Researcher: The target is a Bacillus enoyl-CoA hydratase/isomerase: MDFVKYEQEGSIAYITFNRPEESNSLNEEMLKDLEQYLDEIRVRTDISIVVLQGEGEQAFCTGVDWGEEALYSDEQKRKFQNKIREVLLKVEELTQPTIAAINGAAFDEGFDLILACDFRFASRHAEIGFNQKNPGTIPYAGAVRRLPKLIGEGKALELILTTKILNAHDAYAYGLLTRVSPPEKLFERVKDFAEELSIFKADELRKIKAAVKNGGHPNLF

The starting minibinder is: MSKKEIEDAKPTPENKKKFKKLLKEAKELIEKAKSKGPEFQYLSFFLTFPAKEIEDYLEEGDKFGPEFMAQIKKEVKEQIKELKKKL

This is the structural model for those sequences.
Amino acid sequence: MDFVKYEQEGSIAYITFNRPEESNSLNEEMLKDLEQYLDEIRVRTDISIVVLQGEGEQAFCTGVDWGEEALYSDEQKRKFQNKIREVLLKVEELTQPTIAAINGAAFDEGFDLILACDFRFASRHAEIGFNQKNPGTIPYAGAVRRLPKLIGEGKALELILTTKILNAHDAYAYGLLTRVSPPEKLFERVKDFAEELSIFKADELRKIKAAVKNGGHPNLF
Amino acid sequence: MSKKEIEDAKPTPENKKKFKKLLKEAKELIEKAKSKGPEFQYLSFFLTFPAKEIEDYLEEGDKFGPEFMAQIKKEVKEQIKELKKKL
């Protein structure tokens, strides 16, 4: 059973986290598979939109379960954290627009992952935030940079300092979510949105995303 | 959101009638845009998705809450106004 599934329908690529009984938590095999798909997608001219989603109804991705990786040395843990940071940067730097289909809990590194996407669609029952961090822990996987850009510094500080978990309703009000849907309609809504976007030519979508990401000055960053 | 806007989004029968009327207006405008061809269909894109959320509210009742639905109502009204300008 593959820990990360890949499917393509027309010009839309679907990456599915497939450890539902472990809440789609990240391990080394998942990161390796995810990185490989991202590297392949990055150079594909026939892919206009990328969707990241989780198998099951309970979780999108709840981050790393360090208890499962109890045999990691401190050095192995640090290397794994660096790899997570690198892979999430690859999600953010995809030229294609990305949609997170948040089918359930998105916690910790899973929260960092949805922040790396361009659009965030959530099931009504989804929860997001820093669930397993000690209060005051500095997120290492990108939220320090990404979260303030989305919701402002005040709300970003609140979420990081308090480890408050947002339901989908509050996450939408904070500015984190594009749309919220009943759980059973989430994947259909994401597919419909991706198909509507893919009516635009793929190269135009990439140019628009690049302009927005770099403020119209790609050579300055 | 004002207190009035949140109150007007609570799922009372009166408020639901107003959401139904807004949804009907949105659907008619989306269909008009689609009938004019692909260029105009693109213009309805940003109305189509929030209108579906009004439909969800009408089907499920109170599960979305009045603050969320007040935001969606405002978004749909704005998108209707913008689409009418272009049709």

Modeller: All structures here are computed models of target and binder, and the binding outcomes are predictions drawn from them, not measurements.

Researcher: In binder helix 3, P50 rests against target R179. Does P to E at position 50 reduce affinity?

Modeller: Yes, predicted affinity falls sharply, and no reliable binding pose emerges. Glutamate could pair with arginine, but this spot may need proline's compact shape.

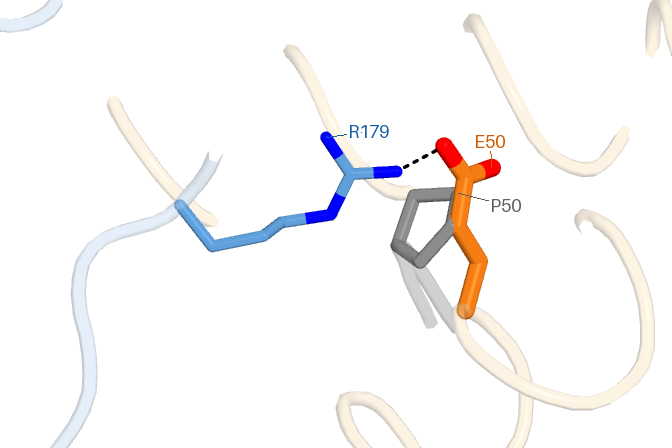
P to E at position 50 beside target R179, with the old side chain gray, the new one orange and the target blue. These views use one predicted model apiece and draw its polar contacts as dashes; the text goes by what most predictions agree on, which may be fewer bonds.

Researcher: In binder helix 4, E75 hydrogen-bonds to target Y172 and forms a salt bridge with target R179. Does E to A at position 75 make a stronger binder?

Modeller: No, it is predicted to be far weaker, with no trustworthy pose. Alanine can make neither polar interaction, which probably explains the loss.

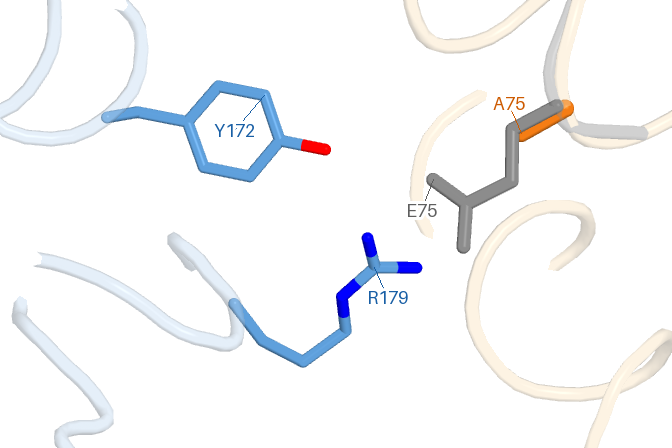
E to A at position 75, overlaid on the parent's pose, with target Y172 and R179.

Researcher: Binder D56, in helix 3, touches target P182 and forms salt bridges with target K185 and R189. Would I regret ordering D to Y at position 56?

Modeller: Probably; modelled binding gets much worse, and the binder's placement becomes uncertain. A bulky, neutral ring seems a poor substitute for a carboxylate facing two positive charges.

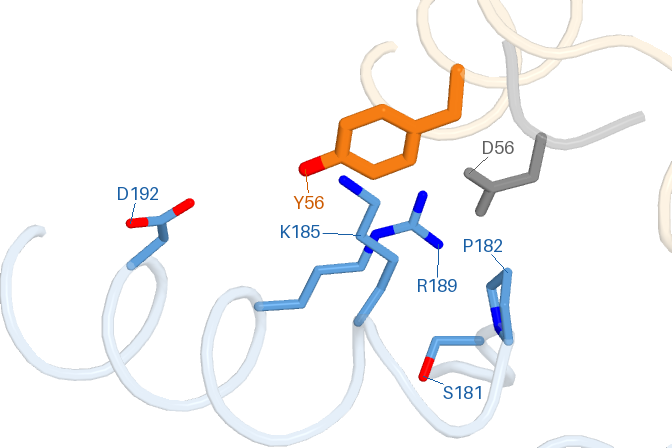
D to Y at position 56, with target P182, K185 and R189.

Researcher: Binder Y42, also in helix 3, only grazes target F200. Is Y to I at position 42 harmful or helpful to the complex?

Modeller: Helpful, by prediction. Isoleucine packs against target I199 and F200, and binder F49 gains contact with target R179. A branched, nonpolar side chain likely fits this hydrophobic patch better. This variant becomes the parent for subsequent mutations.

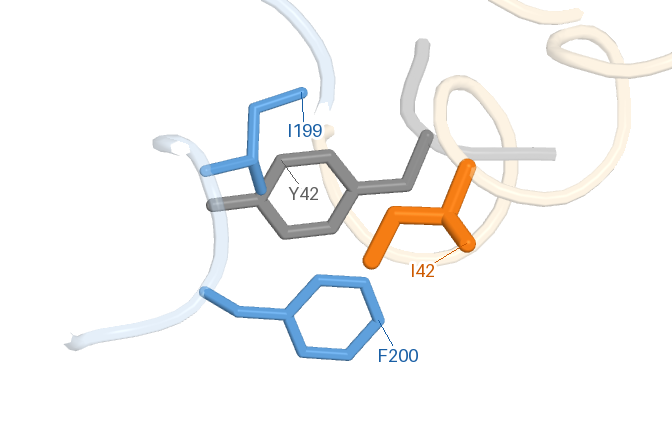
Y to I at position 42, with target I199 and F200.

Researcher: Binder I72, in helix 4, lies against target Y172. Does I to E at position 72 lower affinity?

Modeller: Yes, computed affinity drops steeply, leaving no dependable pose. The likely cost is putting a charge where nonpolar surface covers the aromatic ring.

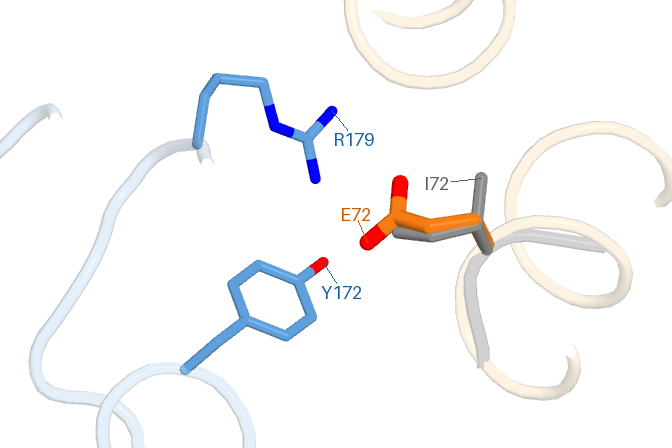
I to E at position 72, overlaid on the parent's pose, with target Y172 and R179.

Researcher: Binder E53, in helix 3, packs and pairs charges with target R179, and hydrogen-bonds to target V180's backbone. Does E to D at position 53 strengthen binding?

Modeller: No, predicted binding is far weaker, and the pose is unresolved. Aspartate keeps the charge but is one carbon shorter, suggesting that reaching both partners matters.

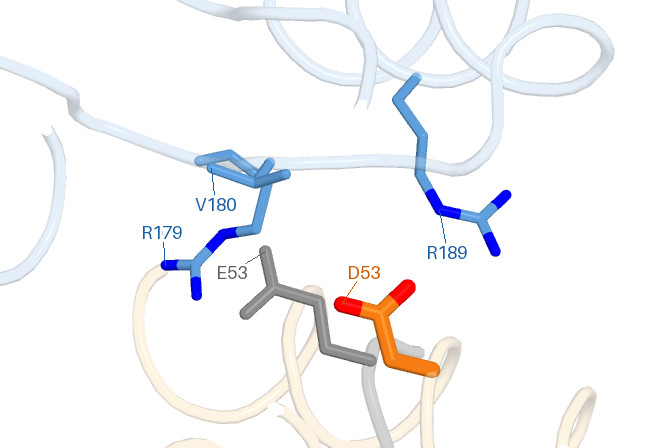
E to D at position 53, with target R179, V180 and R189.

Researcher: Binder F49, in helix 3, contacts target R179, D192, F193 and E196. Is F to L at position 49 an order I'd regret?

Modeller: Probably; expected binding is much worse, with no convincing pose. Leucine is hydrophobic too, but may lack the broad, flat surface needed to span these residues.

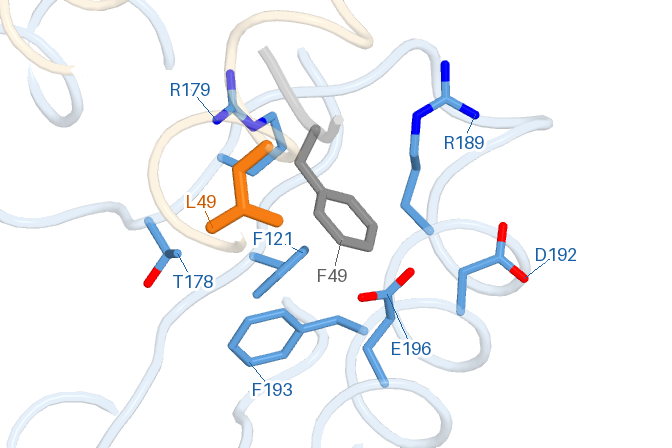
F to L at position 49, with target R179, D192, F193 and E196.

Researcher: Back to binder P50, against target R179. Does P to W at position 50 harm or help the complex?

Modeller: It harms the predicted complex badly, and the binder cannot be placed reliably. As with glutamate, a larger side chain may not fit, or proline may shape the helix in a useful way.

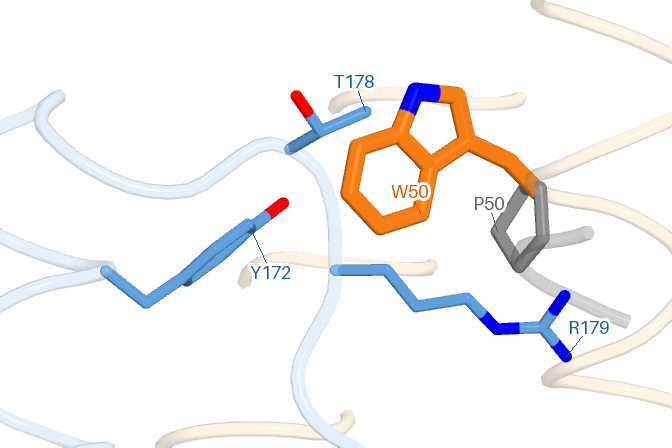
P to W at position 50, with target Y172, T178 and R179.

Researcher: Binder D56 still bridges target K185 and R189. Does D to S at position 56 reduce affinity?

Modeller: Yes, modelled affinity decreases greatly, without a credible pose. Small serine and large tyrosine both fare poorly, which points to the missing negative charge more than to size.

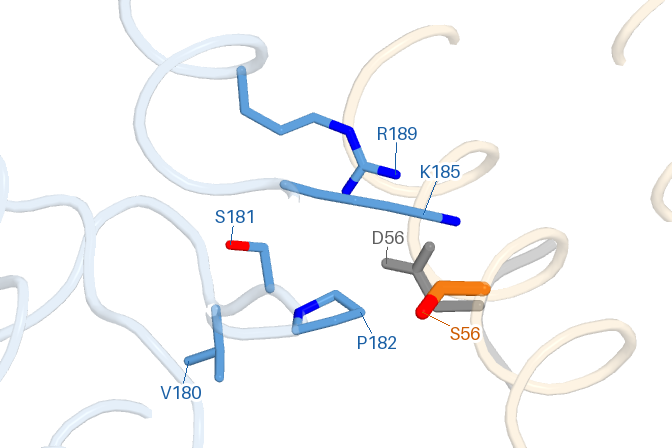
D to S at position 56, overlaid on the parent's pose, with target P182, K185 and R189.

Researcher: Binder F49's ring sits among target R179, D192, F193 and E196. Is the variant with F to Y at position 49 a stronger binder?

Modeller: No, it is far weaker in the predictions. Tyrosine still packs against target R179 and F193 and hydrogen-bonds to target E196 and the F193 backbone, but loses packing with target D192 and E196. Accommodating the hydroxyl may cost more than those bonds return.

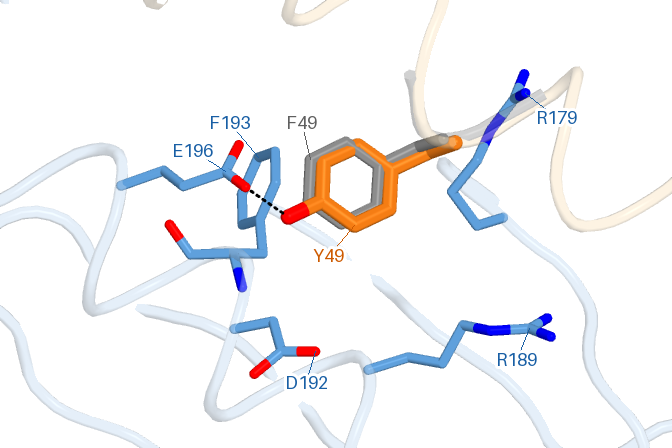
F to Y at position 49, with target R179, D192, F193 and E196.

Researcher: Binder G65, in the loop between helices 3 and 4, just brushes target H169. Would I regret ordering G to S at position 65?

Modeller: No, predicted binding improves. Serine rests against target H169 and hydrogen-bonds to it through its own backbone, while binder E60 loses contact with target P182. Serine may also steady the loop, being less flexible than glycine. The parent now carries I42 and S65.

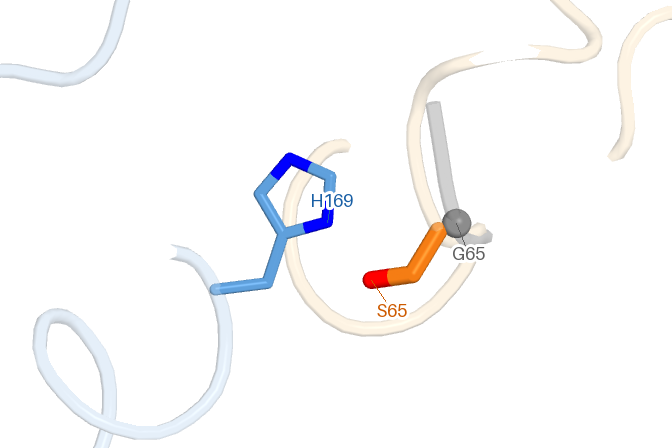
G to S at position 65, with target H169.

Researcher: Binder F45, in helix 3, packs against target F193, E196 and L197. Is F to I at position 45 harmful or helpful?

Modeller: Helpful, in the modelled complex. Isoleucine keeps those partners, binder Q41 gains a hydrogen bond to target E196, and binder F46 and E53 gain packing against target F193 and V180, respectively. Binder K52 loses its salt bridge with target D192, but also a close approach to target R189's like charge. The smaller side chain perhaps lets its neighbors settle closer. This mutation joins the parent.

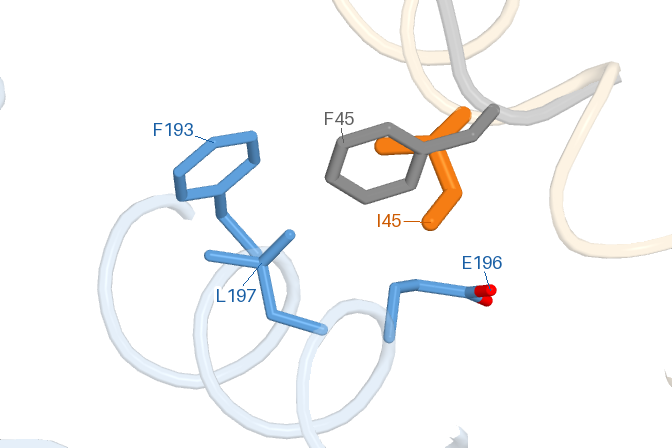
F to I at position 45, with target F193, E196 and L197.

Researcher: Binder P38, early in helix 3, makes only glancing contact with target I199. Does P to W at position 38 cost affinity?

Modeller: Yes, computed affinity falls a long way, and no pose is dependable. So slight a contact doesn't explain this; proline may help start the helix, or tryptophan may crowd the interface.

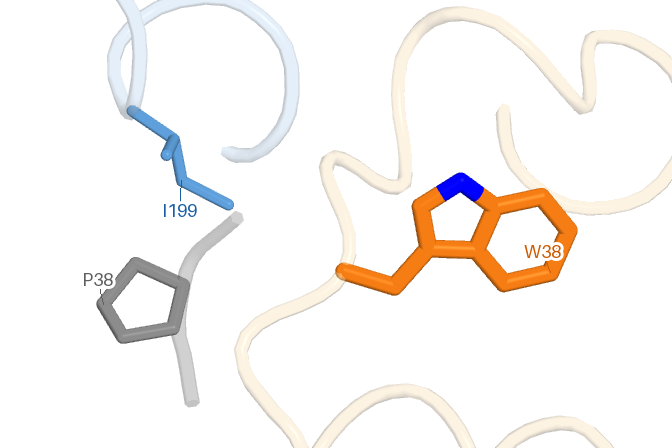
P to W at position 38, overlaid on the parent's pose, with target I199.

Researcher: Binder E75 still has its hydrogen bond to target Y172 and salt bridge with target R179. Does E to Q at position 75 give a stronger binder?

Modeller: No, it is predicted to bind about as well, so the parent keeps glutamate. Glutamine hydrogen-bonds to both partners. Taken with alanine, this suggests that hydrogen bonding matters more here than charge.

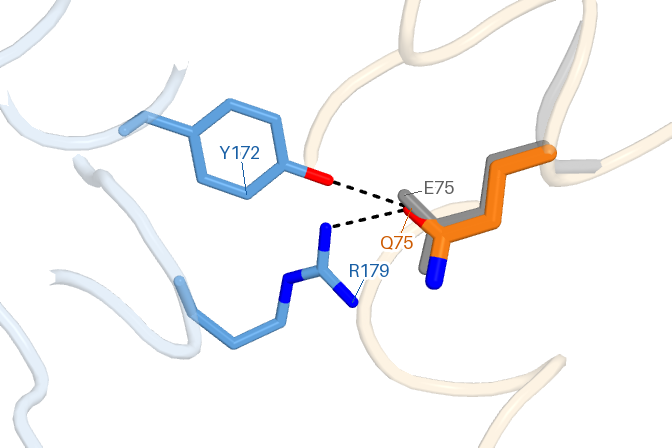
E to Q at position 75, with target Y172 and R179.

Researcher: Binder F49 now touches target R189 as well as R179, D192, F193 and E196. Would I regret ordering F to M at position 49?

Modeller: Probably; predicted binding gets worse. Methionine reaches target F121 but retains only R179 and F193 of the old partners. Binder Q41, I45 and E53 lose packing with target I199, L197 and V180, respectively, while binder K52 regains both charge interactions. A flexible chain seems to seat the helix less well than the ring.

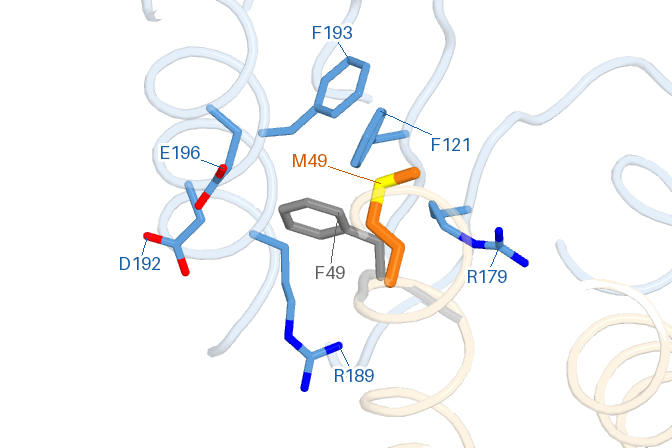
F to M at position 49, with target F121, R179 and F193.

Researcher: Binder F68, in helix 4, nestles against target H169, Y172 and V180. Is F to T at position 68 harmful or helpful?

Modeller: Very harmful, by prediction. Threonine keeps contact with target H169 and Y172 and hydrogen-bonds to the histidine, but no longer reaches target V180. Binder F64 also loses contact with target R124. The new bond apparently cannot replace the ring's hydrophobic bulk.

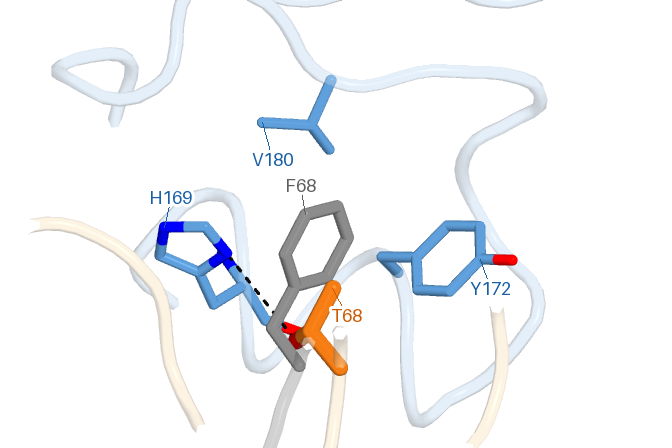
F to T at position 68, with target H169, Y172 and V180.

Researcher: With binder F49 spanning target R179, R189, D192, F193 and E196, does F to Q at position 49 reduce affinity?

Modeller: Yes, expected affinity decreases. Glutamine packs against only target R179 and F193, and hydrogen-bonds to target E196. Binder Q41 loses its own bond to that glutamate, binder I45 loses contact with target L197, and binder K52 regains both charge interactions. Again, reduced packing probably outweighs a new hydrogen bond.

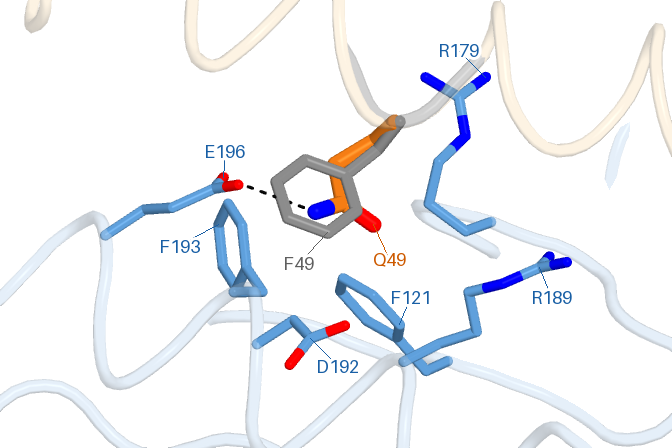
F to Q at position 49, with target R179, F193 and E196.

Researcher: Which variant ranks highest overall?

Modeller: The one combining Y to I at position 42, F to I at position 45 and G to S at position 65. It has a confidently modelled interface and is predicted to bind far better than the start: MSKKEIEDAKPTPENKKKFKKLLKEAKELIEKAKSKGPEFQILSIFLTFPAKEIEDYLEEGDKFSPEFMAQIKKEVKEQIKELKKKL

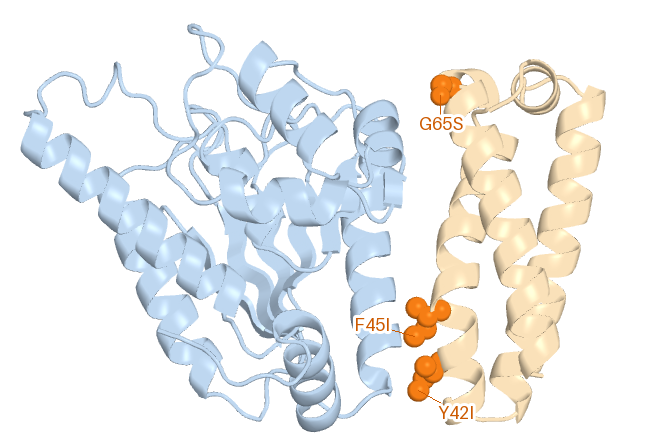
The whole final complex, with the target pale blue, the binder pale orange and side chains that differ from the start as orange spheres.

Researcher: What does this target want from a binder?

Modeller: The predictions favor isoleucine at binder positions 42 and 45, along the target's hydrophobic stretch of F193, L197, I199 and F200. Phenylalanine beats every alternative tried at binder position 49. Binder F68 and I72 supply nonpolar cover for target Y172. Serine is preferred to glycine at binder position 65, although its contact with target H169 is not evident in the final model.

Among the binder's polar residues, they favor glutamate's reach at 53 for target R179 and V180, a negative charge at 56 for target K185 and R189, and glutamate or glutamine at 75 for target Y172 and R179. They argue against swapping binder prolines 38 and 50 for larger residues, shortening these polar side chains, or trading broad nonpolar packing for a charge or an extra hydrogen bond.